Q: One proline on this target sits just after a tyrosine, at the approach to a short, acidic loop. What protein is it in?

A: It belongs to a phage associated protein, possibly just one domain of it. The binder is an antibody Fv. Every structure and every effect on binding here is computed rather than measured.

Q: The target reads: MTITHVYVVQSRETGDFLYPSDTGDVGHTPFINQAGFFFDRNEAIETALEEIGDNFIVFGFLTEM

The starting Fv, numbered sequentially along each chain, reads: VH: QVQLLQSGAELVRPGASVTLSCKASGYSFTRYKIHWVKQTPVRGLDWIGAFKAKDGERASNQKVKGRAILTADKSSSTAYMELRSLTSEDSAVYYCTRGGWPMSPAVWGTGTTVTVSS VL: DVLMTQTPLSLPVSLGGQASISCRSSQSLLDDNGIVDLEWYLQKPGQSPKLLIYKLLLRFSGVPDRFSGSGSGTDFTLKISRVETEDLGVYYCFQNLYDPGTFGGGTKLEIK

Predicted complex (target, then binder):
């Protein structure tokens, strides 16, 4: 188990979080416990810009993995 | 939904070349690398290379460098792999996959069987 | 190239039983962000491989919690509890931290 810095992305418009869906698409979920982890802040921002546009929040935090 | 549809089976002679196609749909094609993976019963899965259409970034397995040419057509969202100077060792099923977030090869193509026979 | 060594080659199990598959890498897969960059795939006959676990520990969407990954920077384990018929096939570990990306040789999970 390792304490790791991760990021999640939330749309400010919908309140939904991005997650990697089983169809291979970027999914949206209202539940933070289903949010997909990014391990690189720039990747989180780039993905948010592509999937949401400018109106997003990136949350960084530590979690046990 | 993300889909990768690959071209049909190929039967070719030693020394020839073949071009395999991988048509992508359901996502921003140029943003994600397309990886190519070879599968044989003996060696299992072997990564060949990757190409990202947005900026032309590419990488390839050194053992196939120069024989495998990776390209893409942005207008048709299609990735290509040309294999040159084929031998019986190149007989395999070849997959394309999409890399990047969400995760590296979460989406795999349908596979193309290449048979090299004299 | 990073060598990925899987054991066993074949793993017979009873339905409802537990399976444990090992993978070892010739180099540490710990990346610059402190994450072990190791993936597990399942391939059923006639199908393309499907992602089960990524970043050593994370289940891909739709993968049941009876699949779990664990390990260190070089020694990795996939555990499958309560094995079902849908779990049968060949399992591969994979790294793409170092070029070229490399797969393990595969472990066939089958009913005894």
């Amino acid at each position: 188990m390792t304490i790791t810095h991760v990021y999640v992305v939330q749309s400010r418009e919908t309140g939904d979080f991005l997650y990697p869906s089983d169809t291979g698409d970027v999914g949206h979920t209202p539940f933070i416990n289903q949010a997909g982890f990014f391990f690189d802040r720039n990747e989180a921002i780039e993905t948010a810009l592509e999937e949401i546009g400018d109106n997003f929040i990136v949350f960084g935090f530590l979690t046990e993995m | 939904q993300v889909q990768l549809l690959q071209s049909g089976a190929e039967l070719v002679r030693p020394g020839a070349s073949v071009t395999l196609s991988c048509k992508a749909s359901g996502y921003s094609f140029t943003r994600y690398k397309i990886h190519w993976v070879k599968q044989t019963p003996v060696r299992g899965l072997d990564w060949i290379g990757a190409f990202k259409a947005k900026d032309g970034e590419r990488a390839s397995n050194q053992k196939v460098k120069g024989r495998a040419i990776l390209t893409a057509d942005k207008s048709s969202s299609t990735a290509y792999m040309e294999l040159r100077s084929l031998t019986s060792e190149d007989s395999a099923v070849y997959y394309c996959t999409r890399g990047g977030w969400p995760m590296s090869p979460a989406v795999w193509g349908t596979g193309t069987t290449v048979t090299v026979s004299s | 190239d990073v060598l990925m060594t899987q054991t066993p080659l074949s793993l017979p199990v009873s339905l409802g039983g537990q399976a444990s598959i090992s993978c070892r890498s010739s180099q540490s897969l710990l990346d610059d962000n402190g994450i072990v960059d190791l993936e597990w795939y399942l391939q059923k006959p006639g199908q393309s491989p499907k992602l089960l676990i990524y970043k050593l520990l994370l289940r891909f969407s739709g993968v049941p919690d009876r699949f779990s990954g664990s390990g260190s920077g070089t020694d990795f384990t996939l555990k499958i509890s309560r094995v079902e018929t849908e779990d049968l096939g060949v399992y591969y570990c994979f790294q793409n931290l170092y070029d070229p990306g490399t797969f393990g040789g595969g472990t066939k999970l089958e009913i005894k």

The first step is VH p.Gly100Leu/VH p.Pro102Ala/VL p.Leu56Met. Only VH Pro102, in CDR-H3, touches the target, at that proline, Pro20. Does this damage predicted binding?

A: It doesn't; binding improves, making this the current lead. VH Leu100 packs on target Pro20 and Gly24, the VH Ala102 backbone hydrogen-bonds to target Glu43, and VL Met56 makes no contact. Leucine plausibly fills space that glycine leaves empty, though the mutations share the credit.

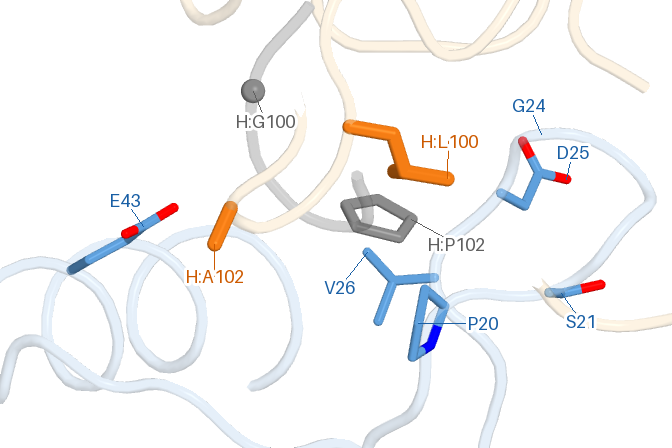
VH p.Gly100Leu/p.Pro102Ala near target Pro20, Gly24 and Glu43, with old side chains gray, new ones orange and target residues blue. These views use one predicted model apiece and draw its polar contacts as dashes; the description keeps to bonds found in a majority of the models.

Q: Next is VH p.Trp101Leu/p.Val107Leu. Trp101 lies against target Leu18, Tyr19, Pro20, Val26 and Gly36 to Phe38, hydrogen-bonding to the Phe37 backbone. Val107 touches target Gly24. Keep or toss?

A: Toss; predicted binding worsens greatly. The model cannot place this variant reliably, so its contacts are unknown. Shrinking one side chain while enlarging another may upset the fit of CDR-H3.

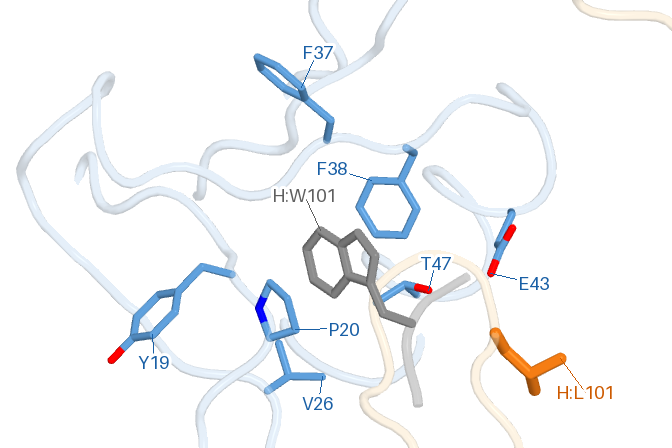
VH p.Trp101Leu, overlaid on the lead's pose, near target Tyr19, Pro20, Val26 and Phe38.

Q: In VH p.Ile34Tyr/VH p.Trp101Met/VL p.Ile35Val, the same tryptophan changes. VH Ile34 touches nothing, and VL Ile35, in CDR-L1, touches target Thr4 and Phe39. Is the expected effect on affinity positive, negative or null?

A: Positive, and this becomes the lead. VH Met101 retains the hydrophobic contacts except Phe37, where the hydrogen bond also goes. VL Val35 keeps Phe39, and VH Tyr34 makes no contact. VH Leu100 now reaches target Asp25 and Val26, so flexible methionine may let the loop settle closer.

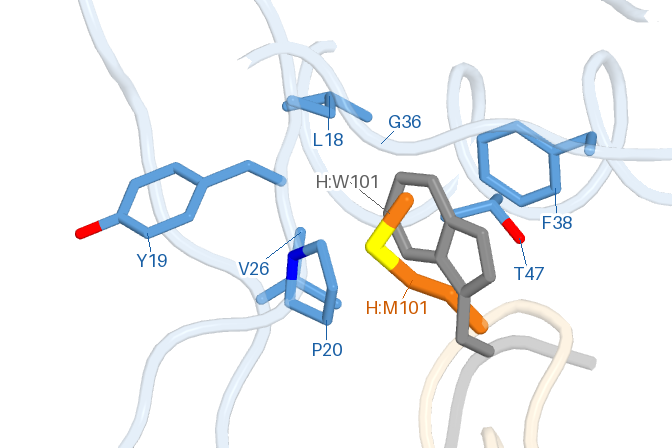
VH p.Trp101Met among target Leu18, Tyr19, Pro20, Val26 and Phe38.

Q: VH Met103 now rests on target Pro20. Assess whether VH p.Met103Ile damages binding.

A: It doesn't; predicted binding improves, and the lead takes this mutation. Ile103 also rests on Pro20, while VL Phe60 regains a contact with target Asp22. A stiffer, branched side chain may cover the proline ring with less loss of freedom.

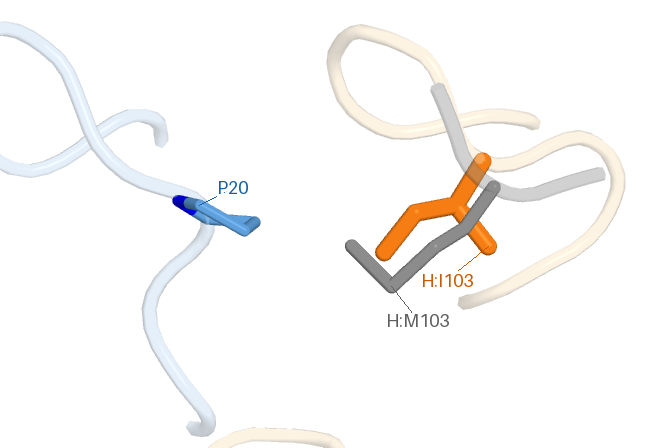
VH p.Met103Ile beside target Pro20.

Q: Take VH p.Tyr27Val/p.Met101Leu/p.Ile103Ala. Tyr27, in CDR-H1, has no steady contact, Met101 occupies the hydrophobic patch, and Ile103 covers target Pro20. Keep or toss?

A: Either. Predicted binding is about the same, so the lead stands. Leu101 keeps most of methionine's contacts, while Val27 and Ala103 touch nothing. Leucine therefore seems tolerable at 101 in this setting, and the direct contact from 103 dispensable.

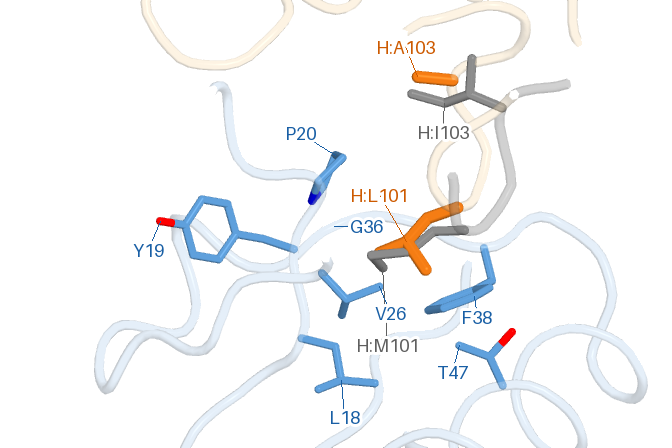
VH p.Met101Leu/p.Ile103Ala near target Tyr19, Pro20, Val26 and Phe38.

Q: What about VH p.Gly99Ser/VL p.Leu57Ile? VH Gly99 has no target contact, and VL Leu57, in CDR-L2, touches target Met65. Positive, negative or null?

A: Negative in the prediction, so neither is adopted. VL Ile57 still touches Met65 and VH Ser99 touches nothing, leaving the loss unexplained by contacts.

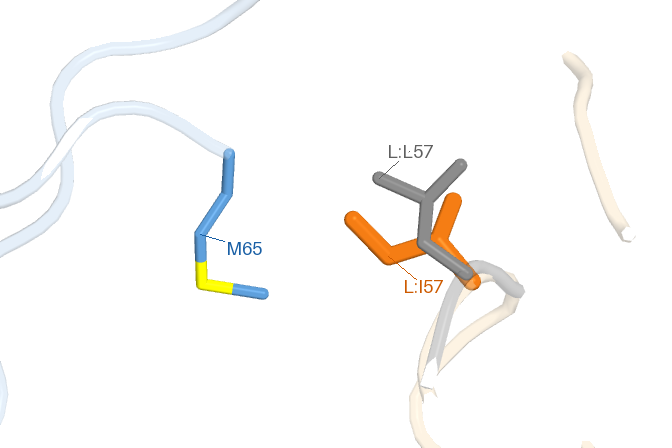
VL p.Leu57Ile beside target Met65.

Q: In VH p.Tyr32Met/VH p.Ala102Leu/VL p.Asn33Asp, VH Tyr32 grazes target Val26, VH Ala102 meets Phe38, and VL Asn33 brushes Thr4 and Phe39. Does this damage binding?

A: It does; predicted binding suffers, and the lead stays. VH Met32 loses contact, VH Leu102 meets Phe38 and Glu43, and VL Asp33 lies on Phe39. A greasy side chain beside glutamate, or extra negative charge facing an acidic target, could be the cost.

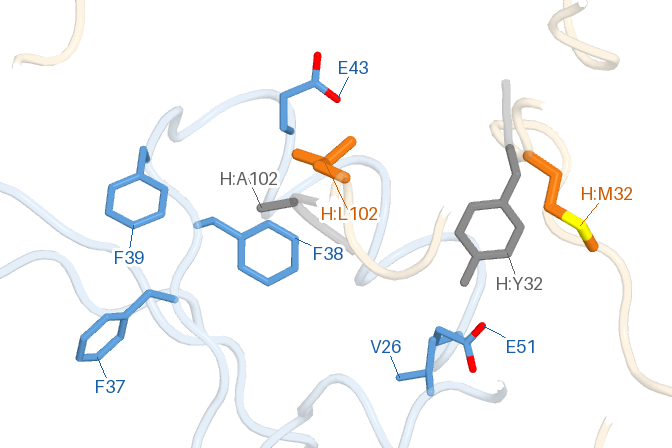
VH p.Tyr32Met/p.Ala102Leu near target Val26, Phe38 and Glu43.

Q: Consider VH p.Tyr27Asp/VH p.Tyr32Arg/VL p.Leu58Lys. VH Tyr27 has no steady partner, VH Tyr32 skims target Val26, and VL Leu58 touches Met65. Keep or toss?

A: Toss; predicted binding worsens. VH Arg32 forms a salt bridge with target Glu51, but VH Arg31 loses its own, so one bridge merely replaces another. VH Asp27 makes no contact. VL Lys58 still meets Met65, probably a poor neighbour for a charge.

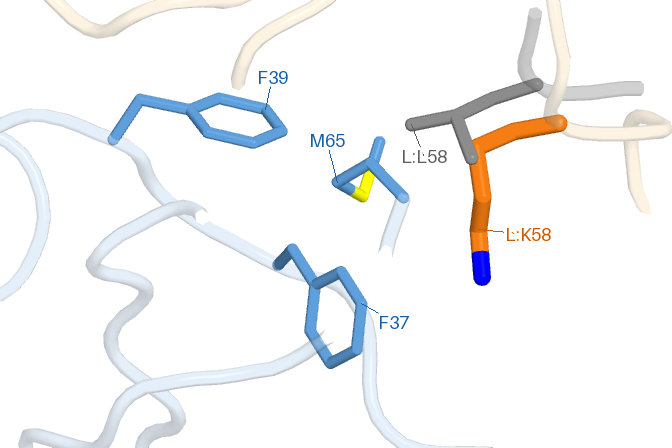
VL p.Leu58Lys near target Phe37, Phe39 and Met65.

Q: VH p.Glu57Asp/VL p.Tyr98His changes CDR-H2 and CDR-L3 residues that don't touch the target. What is the effect on affinity?

A: Essentially null in the model, and the lead is unchanged. Neither new residue reaches the target. The bridge from VH Arg31 to target Glu51 disappears without evident cost.

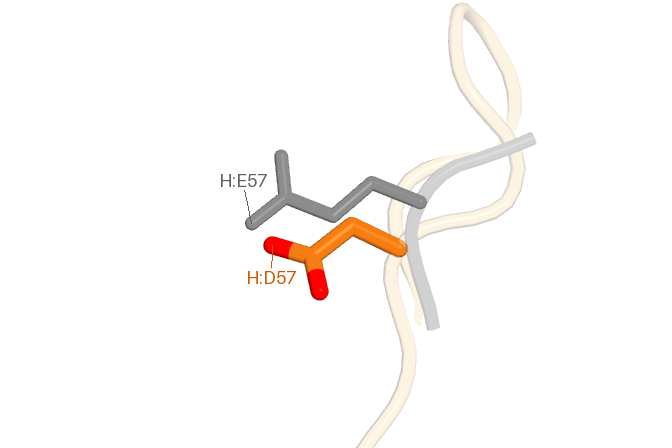
VH p.Glu57Asp, with no target residue close enough to draw.

Q: VH Ser28, in CDR-H1, has no steady contact. Assess whether VH p.Ser28Asn damages binding.

A: It doesn't; predicted binding is stable, and the lead keeps serine. Asn28 only brushes target Glu50, probably too lightly to matter.

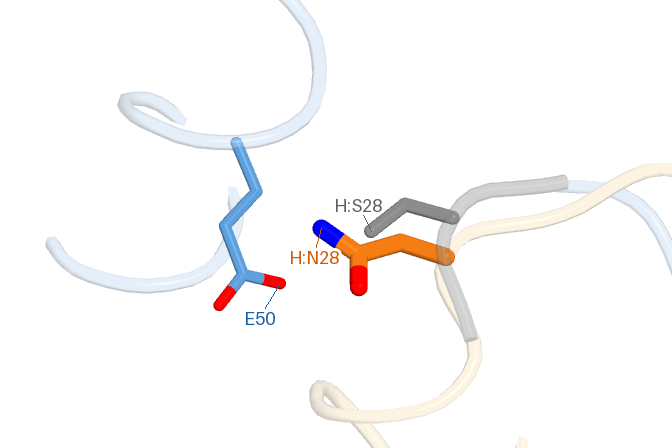
VH p.Ser28Asn beside target Glu50.

Q: Now VH p.Gly99Ser comes alone, at a CDR-H3 position without target contacts. Keep or toss?

A: Toss; predicted binding worsens greatly. Ser99 touches nothing, but VH Leu100 loses target Pro20 and VH Ala102 loses Phe38, despite a new hydrogen bond from VH Tyr32 to target Asp25. Glycine probably permits a loop shape that positions its neighbours, which could also explain the earlier loss with this mutation.

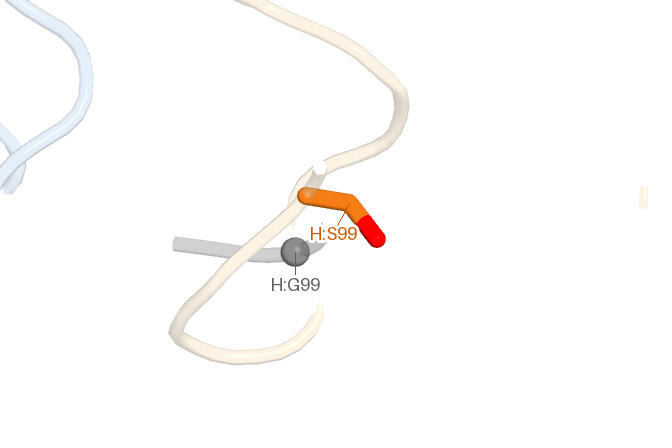
VH p.Gly99Ser, with no target residue within drawing range.

Q: In VH p.Lys33Pro/VL p.Leu57Ile, VH Lys33 of CDR-H1 has no contact and VL Leu57 touches target Met65. Positive, negative or null?

A: Positive by prediction, and both enter the lead. VL Ile57 keeps Met65, and VH Pro33 touches nothing. Elsewhere, VH Tyr27 gains target Glu51 as VH Arg31 loses its bridge there, and the VL Gly34 backbone hydrogen-bonds to target Thr2. Proline may steady CDR-H1, but its effect isn't isolated.

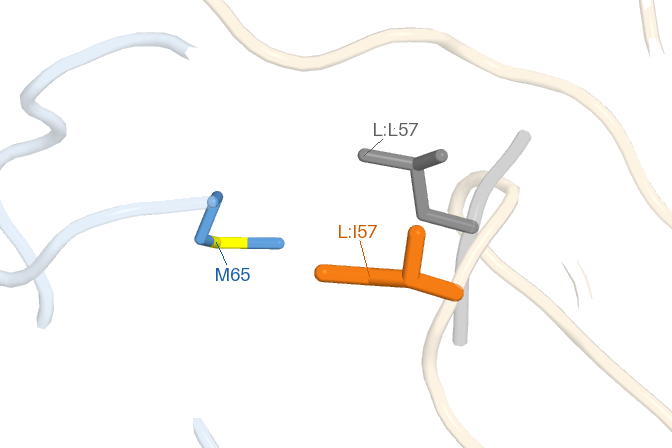
VL p.Leu57Ile against target Met65.

Q: Neither old residue in VH p.Glu57Asp/p.Pro105Leu touches the target. Does this pair damage binding?

A: It doesn't; predicted binding improves, giving a new lead. Neither replacement makes contact, though the VL Gly34 backbone gains a hydrogen bond to target Thr4 and VL Ser61 loses some contacts. Since Asp57 appeared in a neutral pair earlier, Leu105 may be helping by reshaping CDR-H3, though that remains an inference.

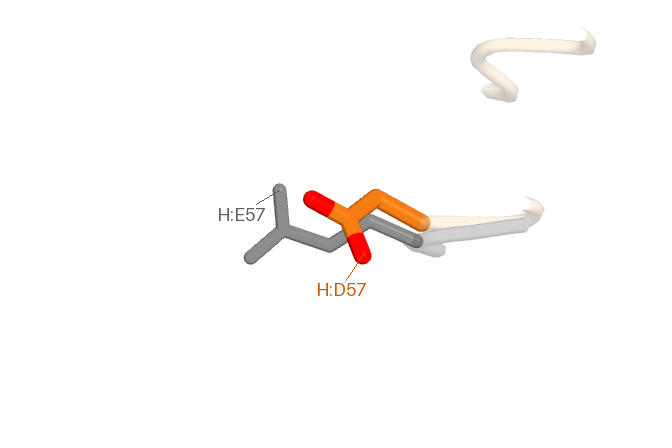
VH p.Glu57Asp, with no target residue near enough to show.

Q: VL p.Lys55Asp/p.Leu58Arg alters CDR-L2, where Lys55 lies on target Phe39 and Leu58 on Phe37 and Met65. Keep or toss?

A: Toss; predicted binding falls sharply. Arg58 keeps leucine's partners and hydrogen-bonds to the target Ala35 backbone, but Asp55 only skims Phe39 and Met65. VH Ala102 and VL Asn33 also lose their hold on Phe39. Short, charged aspartate probably cannot replace lysine's hydrocarbon stretch against that ring.

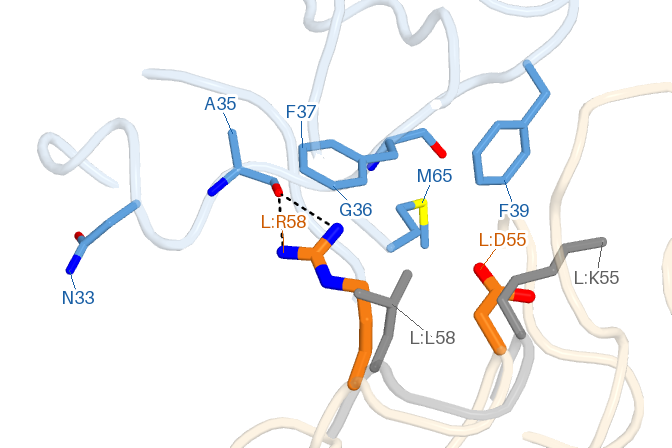
VL p.Lys55Asp/p.Leu58Arg near target Ala35, Phe37, Phe39 and Met65.

Q: Take VH p.Tyr27Lys/VH p.Leu100Gln/VL p.Lys55Phe. VH Tyr27 now touches target Asp25 and hydrogen-bonds to Glu51, VH Leu100 covers Pro20 and Gly24 to Val26, and VL Lys55 lies on Phe39. What is the effect on affinity?

A: Strongly negative in the model, so the lead stands. VH Lys27 forms a salt bridge with Glu51, VH Gln100 hydrogen-bonds to the Gly24 and Asp25 backbone, and VL Phe55 meets Phe39 and Met65. However, position 100 loses Val26, and VL Asn33 loses its hydrogen bond to the Phe39 backbone. The new polar bonds may not repay the lost packing and displaced water.

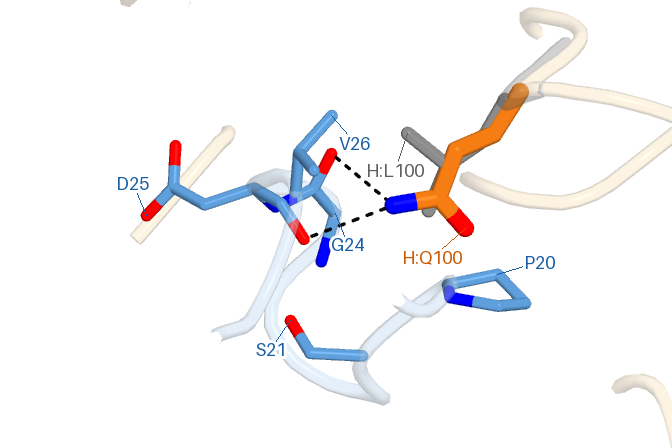
VH p.Leu100Gln near target Pro20, Gly24, Asp25 and Val26.

Q: In VH p.Leu100Ala/VL p.Val35Thr, the same leucine changes, along with a valine touching target Thr4 and Phe39. Does this damage binding?

A: It does; predicted binding suffers badly, and both are dropped. VL Thr35 keeps valine's partners and adds Met65, but VH Ala100 hardly reaches Gly24, and VH Val2 loses its contacts with target Thr23 and Gly24. The space vacated by leucine is the likelier cause, although threonine's polarity may contribute.

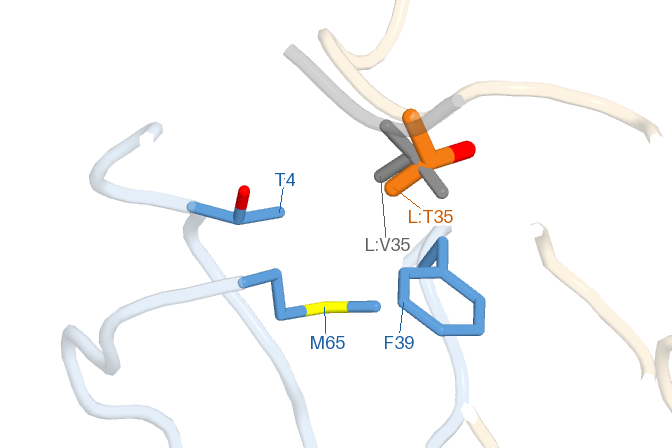
VL p.Val35Thr near target Thr4, Phe39 and Met65.

Q: Which design comes out best overall?

A: The lead formed by adding VH p.Glu57Asp/p.Pro105Leu. It is predicted to bind far better than the start, with a confidently modelled interface. It also carries VH p.Lys33Pro/p.Ile34Tyr/p.Gly100Leu/p.Trp101Met/p.Pro102Ala/p.Met103Ile and VL p.Ile35Val/p.Leu56Met/p.Leu57Ile.

Its sequence is: VH: QVQLLQSGAELVRPGASVTLSCKASGYSFTRYPYHWVKQTPVRGLDWIGAFKAKDGDRASNQKVKGRAILTADKSSSTAYMELRSLTSEDSAVYYCTRGLMAISLAVWGTGTTVTVSS VL: DVLMTQTPLSLPVSLGGQASISCRSSQSLLDDNGVVDLEWYLQKPGQSPKLLIYKMILRFSGVPDRFSGSGSGTDFTLKISRVETEDLGVYYCFQNLYDPGTFGGGTKLEIK

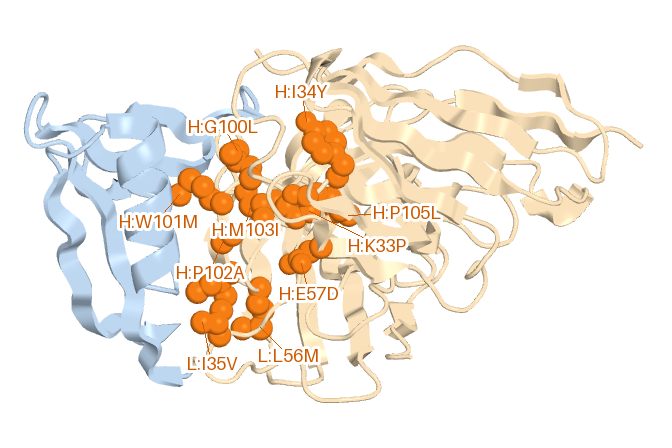
The whole final complex, with the target pale blue, the binder pale orange and side chains that differ from the start as orange spheres.

Q: What does this target want from a binder?

A: The predictions favor hydrophobic CDR-H3 side chains around target Tyr19, Pro20, Val26 and Phe38: leucine at VH 100, methionine at 101 and isoleucine at 103, with small alanine at 102 and glycine preserved at 99. Target Phe37, Phe39 and Met65 suit nonpolar packing from VL Val35, Ile57, Leu58 and the stem of Lys55, with VL Asn33 and Gly34 hydrogen-bonding nearby. The target's acidic helix pairs with VH Arg31, supported by hydrogen bonds from VH Tyr27 and Ser28.

The predictions disfavor serine at VH 99 most directly. On evidence from combined mutations, they also disfavor small or polar residues at VH 100, bulk at VH 102, charge at VL 58, replacing VL Lys55, and trading hydrophobic packing for extra salt bridges or hydrogen bonds.